Fitting a helical minibinder to a surface of leucines and charges

A leucine on a protein's surface offers a binder something hydrophobic to cover, but charged neighbors complicate the job, since they need either water or a polar partner. This site, on a CoA-binding domain-containing protein from Spumella elongata, posed that problem across a pair of helices. Structures and outcomes alike were computed, so every verdict on binding is a prediction from a modeled interface, not a measurement.

The target sequence: MSKASFFKLPLFAVVGASSERAKFGNKVLRAYQEKSMNALPISKKQTTIEGIPCVDSLSTLSHNLTVETEFPQLQGITNPSMVGVSIITPPAATRAVLEEGALLGYTNFFLQPGTCDAEVEKYIATLKKGNKQMNIIQGCVLVELDVDENK

The starting design, a 90-residue minibinder: MVSLEELKKIRDEYEEKLNKYENDEEAFEEFKEFAKKVIEKLKDDFKEVVPSFPNLKEIFLKKLESGKGARVALYIFLYLIDKEIERRKQ

Predicted structure:
Amino acid sequence: MSKASFFKLPLFAVVGASSERAKFGNKVLRAYQEKSMNALPISKKQTTIEGIPCVDSLSTLSHNLTVETEFPQLQGITNPSMVGVSIITPPAATRAVLEEGALLGYTNFFLQPGTCDAEVEKYIATLKKGNKQMNIIQGCVLVELDVDENK
Amino acid sequence: MVSLEELKKIRDEYEEKLNKYENDEEAFEEFKEFAKKVIEKLKDDFKEVVPSFPNLKEIFLKKLESGKGARVALYIFLYLIDKEIERRKQ
């Protein structure tokens, strides 16, 4: 249970998404799109990124999973454990995202290079002790999906 | 707010009981009540490491009552105790 199981999930939430195409927060979102994978950006500042409506937080997304939804991207997705959370944030923000996500029932996280420091590593260990189903991966989405970062 | 020595004693007792719960589901109810008491006792001790602790406390208490996500919340709380101990040593 690792990288392969993560990319088989039916929805990906991109935390740290950016409208700036040179930033990895944009490149990761576009990598999912290129592979025809169901991804949406998490952003409080933007209403759309790369033509996809944003959801303002993991909390809002988890709420949307519990109510009747007219959003096609959420169809058939009924709980946070079905969502892969791609994280492209500085280490201080990464711990907060992991904490919020874990307490909301998200169990699948993919952390990009630069998102982890020693404190984040300790926090990952804490979460894994609390739930053996935690699937927390460090890597690069573009490498795993074989996408050219210069596109 | 408890002293550093008292916080260390609370931390050690909390961890000992948490380990017992991990290996014995029948101990969960005893630990649940103990954990609630510790969370409430330390409610004012985390203002530096978790400025929003009142909100997080309510989330923890809800997790303990429902049982869903209680284990991860209990380990997060132990992490917070350790962070506060580290802060006081600085």

The binder met the target with its third and fourth helices. Its I59, K63 and I76 gathered around target L103, while R71, V72 and Y75 lay against target G130. Farther along, binder Y79 and K83 made polar contacts with target E119. Each round tested a change on the incumbent, the best design so far.

Round 1 tried L56M, in the binder's third helix, and gave a poorer predicted binder. Leucine had only grazed target E99 and L103. The longer methionine rested against both, and binder I76 also reached E99. The added contact did not explain the result, though confining a flexible side chain beside a charged one may have carried a cost.

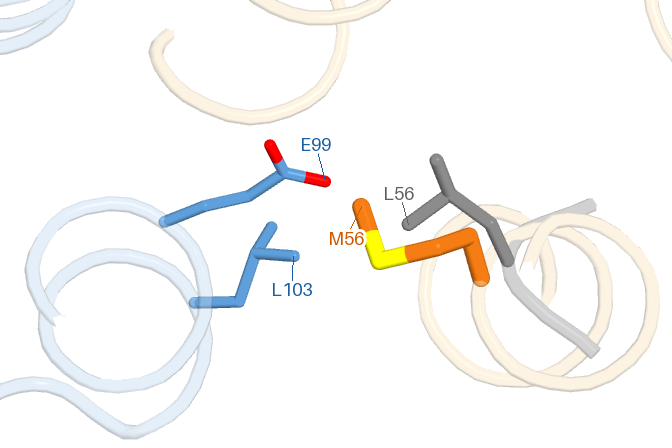
L56M near target E99 and L103, with the old side chain in gray, the new one in orange and target residues in blue. Each close-up shows one of several predicted models, with close polar atoms joined by dashes; the text follows the consensus of the predictions, so the two can differ.

In round 2, I59L was predicted to weaken binding sharply. This third-helix isoleucine had sat against target L103, and with leucine there the complex could not be modeled reliably. The two are isomers, so the difference presumably lay in shape: isoleucine branches right beside the backbone, leucine one carbon farther out.

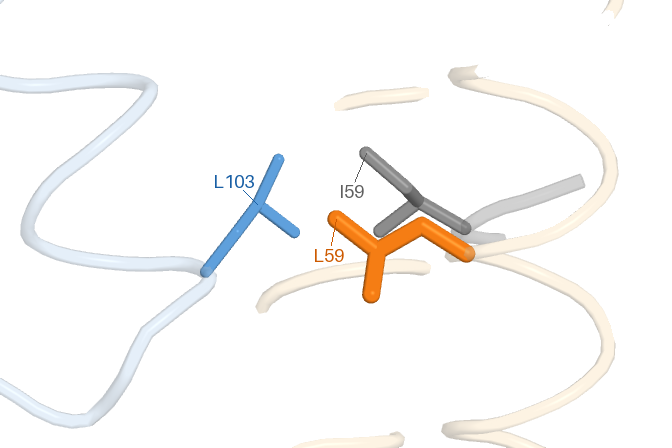
I59L beside target L103.

K83R, in round 3, was expected to hurt badly. The lysine, on the fourth helix, had formed a salt bridge with target E119, and the variant had no dependable placement on the target. Arginine kept the positive charge, but its broad, flat tip may have fitted poorly where a compact amine had served.

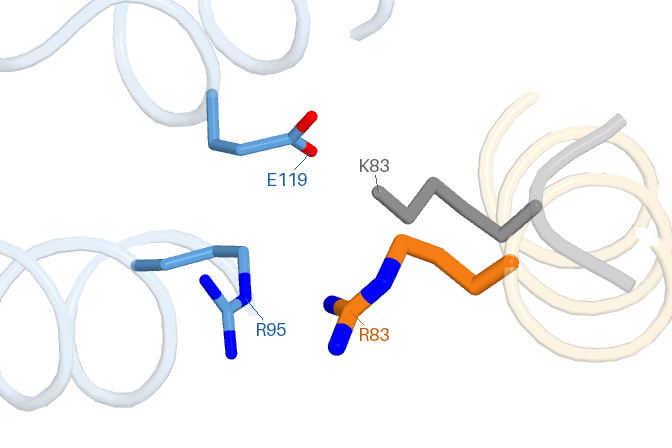
K83R with target R95 and E119.

Round 4 brought I76V, a far poorer predicted binder. From the fourth helix, I76 had touched target L103, Y123 and L127, spanning both helices of the site. Valine gave no trustworthy model of the complex. Being one carbon shorter, it may have left a gap in this hydrophobic cluster.

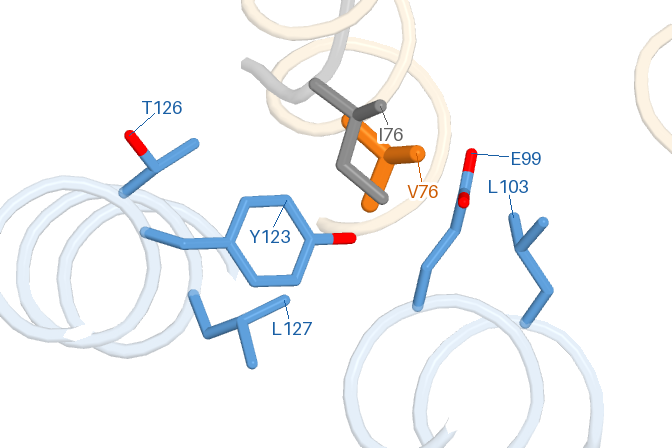
I76V among target residues including L103, Y123 and L127.

Round 5 tested N55K, which was predicted to strengthen binding, and the variant became the incumbent. Neither asparagine nor lysine kept a lasting contact with the target from this third-helix position, so the interface offered no explanation. Lysine generally favors helices more than asparagine does, which might have steadied this part of the binder.

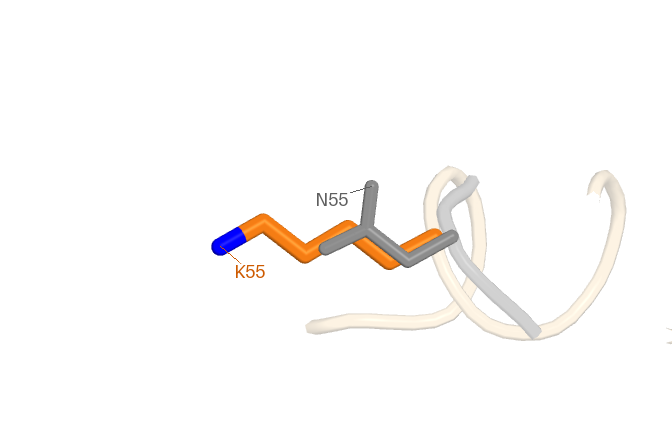
N55K, with no target residue close enough to draw.

I76M followed in round 6 and was expected to hurt greatly. Isoleucine's fit against target L103, Y123 and L127 gave way to an uncertain binding arrangement. Methionine is hydrophobic too, but its flexible, unbranched chain probably could not fill the space in the same way.

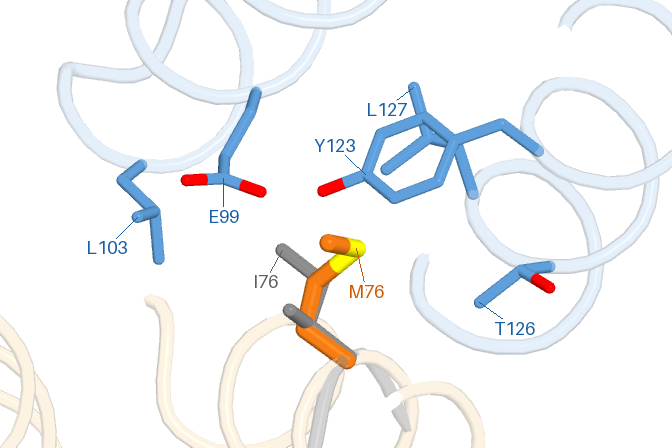
I76M laid onto the earlier design's pose, near target L103, Y123 and L127.

With I76L in round 7, predicted binding fell steeply. Again no reliable complex emerged to replace the contacts with target L103, Y123 and L127. Since leucine matches isoleucine in size, the right volume alone was apparently not enough.

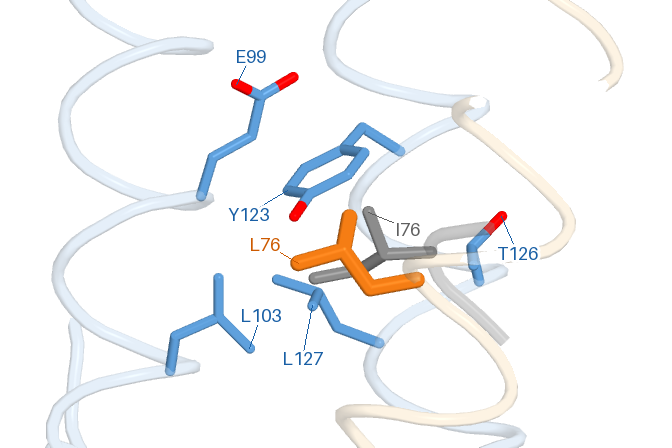
I76L facing target L103, Y123 and L127.

Round 8 introduced F60Y, predicted to weaken binding severely. In the incumbent, this third-helix phenylalanine leaned on target L103, whereas the tyrosine variant could not be placed with confidence. The added hydroxyl may have crowded the contact or been buried without a hydrogen-bond partner.

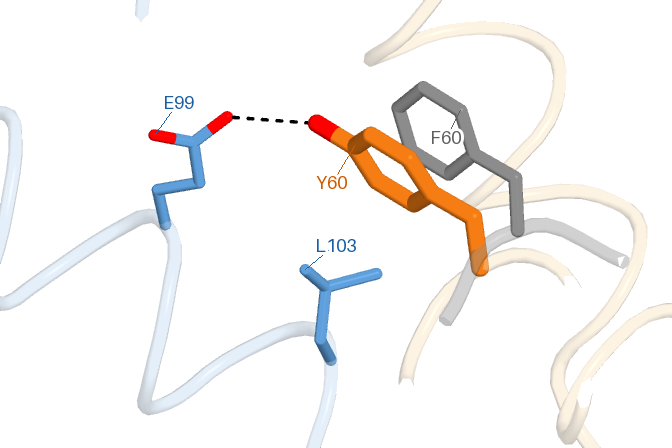
F60Y near target E99 and L103.

I76F, the change in round 9, made a much poorer predicted binder. No credible model showed the ring taking over isoleucine's contacts with target L103, Y123 and L127. Smaller, more flexible, differently branched and now larger side chains had all fared badly, suggesting a space closely matched to isoleucine.

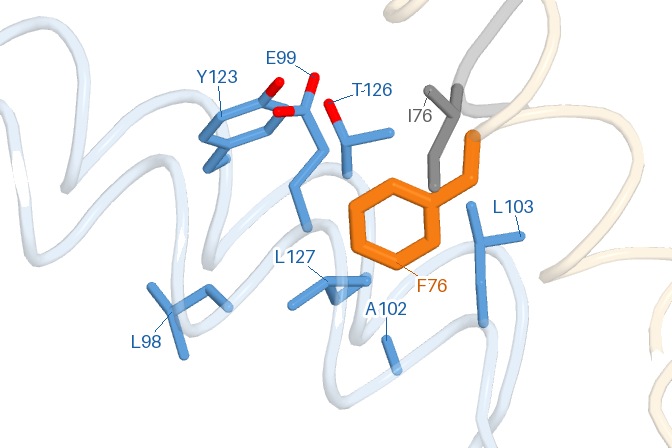
I76F surrounded by target residues including A102, L103, Y123 and L127.

In round 10, R71G was expected to help, and it joined N55K in the incumbent. Arginine, near the start of the fourth helix, had pressed against target G130, which glycine only brushed. Meanwhile, binder V72 gained a backbone-to-backbone hydrogen bond with G130. The target glycine has no side chain to shield its backbone, and removing the bulky arginine plausibly let the two chains approach closely enough to bond.

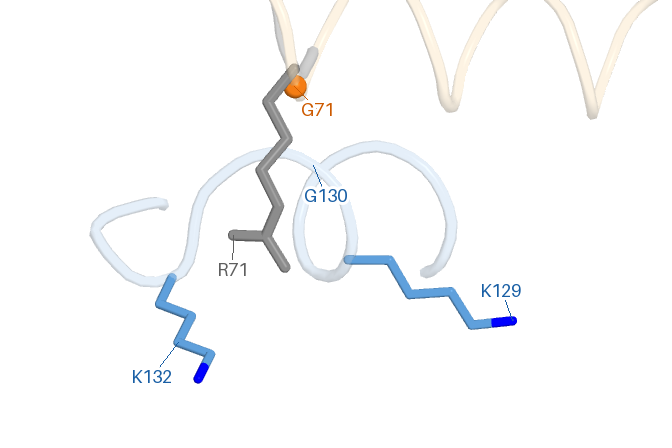
R71G near target K129, G130 and K132.

Round 11 tried K63R, which was predicted to weaken binding. The third-helix lysine had both lain against target L103 and donated a hydrogen bond to its backbone. Arginine kept the packing but lost the bond, a likely reason for the decline.

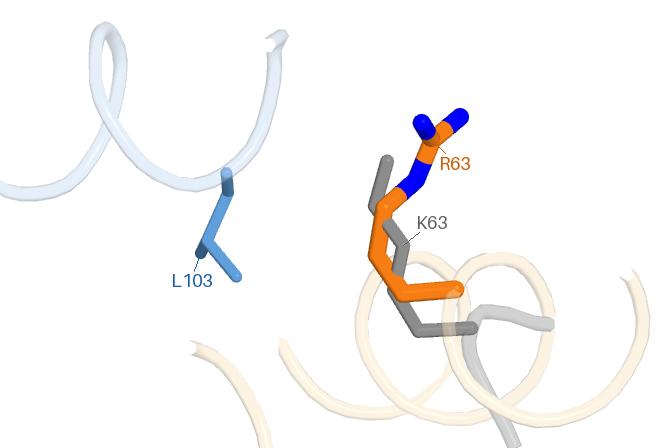
K63R beside target L103.

I59L returned in round 12, now alongside N55K/R71G, and was a far poorer predicted binder than the incumbent. This time the model could be interpreted. Leucine reached target L104 as well as L103, binder L56 settled against target L103, and binder V72 met target L127. However, binder K63 lost both its packing and its hydrogen bond with L103. The new hydrophobic contacts seemed to come at the expense of a more valuable one.

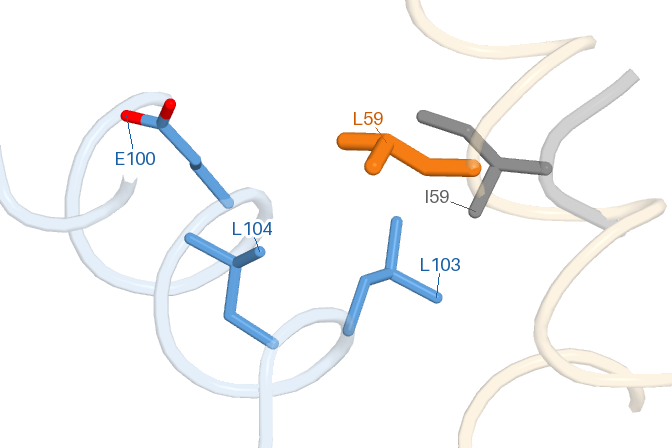
I59L with target E100, L103 and L104.

For I59V in round 13, predicted binding was essentially unchanged, and the incumbent stayed. Valine touched target L103 just as isoleucine had. Both branch next to the backbone, so that feature appeared to matter more here than the extra carbon.

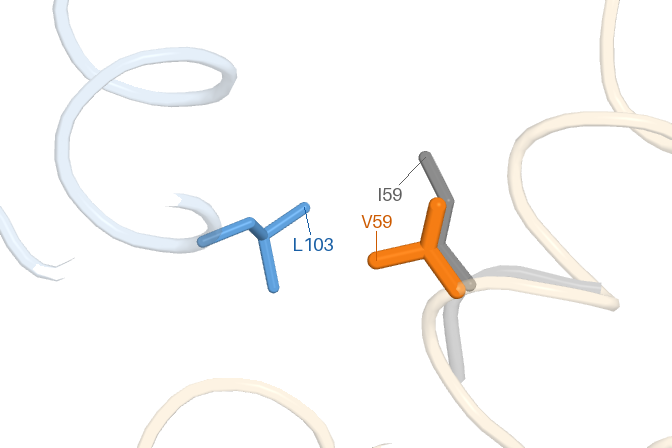
I59V against target L103.

Round 14 tested I59Y, which was expected to hurt considerably. The contact with target L103 could no longer be assessed, because the complex had no convincing arrangement. Tyrosine is much larger and lacks the early branch, consistent with a preference for the compact shapes of isoleucine and valine.

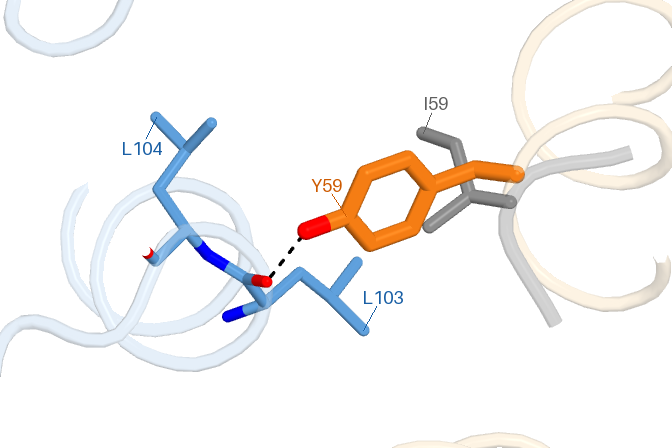
I59Y near target L103 and L104.

K68E, in round 15, yielded a better predicted binder and was carried forward with N55K/R71G. The residue lay in the loop before the fourth helix and had no persistent target contact in either form, leaving the gain unexplained by contacts. A negative charge might have suited the start of that helix, or the lysine-rich stretch around target G130.

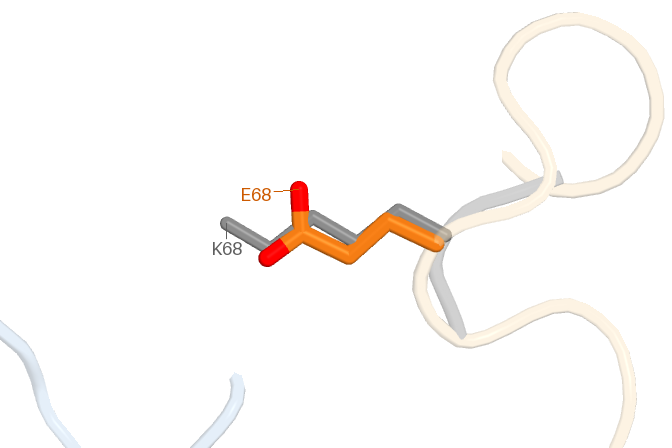
K68E, with no target residue near enough to show.

Round 16 put the arginine back with G71R, and this was predicted to weaken binding. Arginine again rested on target G130, and binder V72 picked up target N131 but lost its backbone hydrogen bond to G130. Binder E86 also came close to the like-charged target E119. The bond had now appeared with glycine and vanished with arginine, supporting the idea that it needed room at binder position 71.

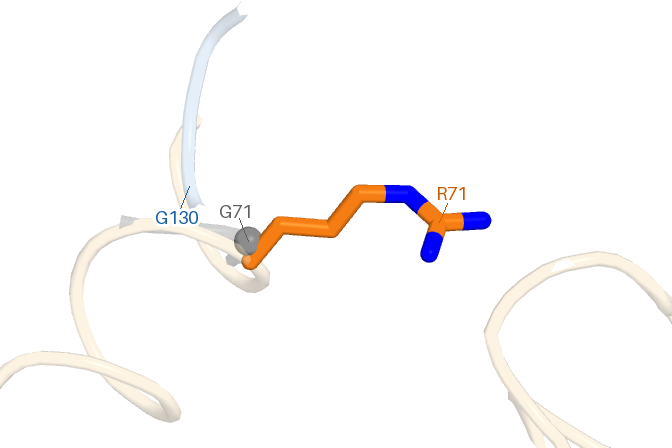
G71R beside target G130.

Round 17 retested K63R on the incumbent carrying K68E, where it was expected to hurt. As before, arginine stayed against target L103 without lysine's hydrogen bond to the backbone. Binder K83 also stopped packing against target E119. Losing the same bond in both backgrounds suggested that lysine's geometry mattered beyond its charge.

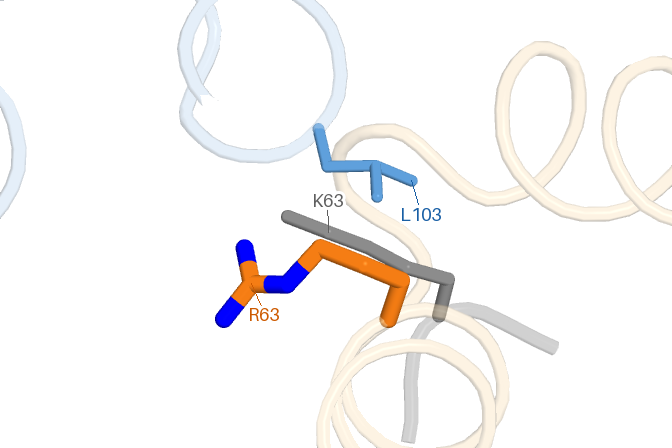
K63R next to target L103.

The best design overall was N55K/K68E/R71G, a far better predicted binder than the start, with a confidently modeled interface.

Its sequence: MVSLEELKKIRDEYEEKLNKYENDEEAFEEFKEFAKKVIEKLKDDFKEVVPSFPKLKEIFLKKLESGEGAGVALYIFLYLIDKEIERRKQ

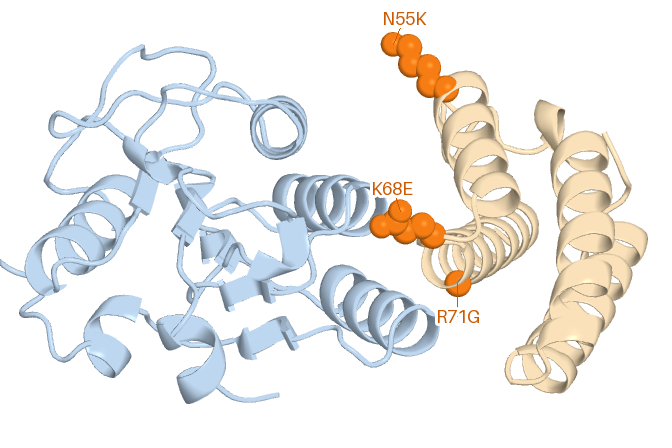
The final complex, with the target in pale blue, the binder in pale orange and the side chains that differ from the start as orange spheres.

The predictions favored a closely fitted hydrophobic cluster around target L103. That meant isoleucine at binder position 76, also reaching target Y123 and L127, phenylalanine at 60, and isoleucine or valine at 59. Lysine was preferred at binder position 63, where it bonded to the L103 backbone, and at 83, where it paired with target E119. Binder Y79 also hydrogen-bonded to E119, and Y75 covered target K129 and G130, though neither tyrosine was varied.

Near target G130, the models favored clearance, with glycine at binder position 71 accompanying the backbone bond from V72. Away from the contacts, they preferred lysine at binder position 55 and glutamate at 68, for uncertain reasons. They argued against arginine at 63, 71 or 83, methionine at 56, leucine at 59, tyrosine at 59 or 60, and every replacement tried at 76. On this surface, the predictions rewarded exact shape and backbone hydrogen bonds more than added contact.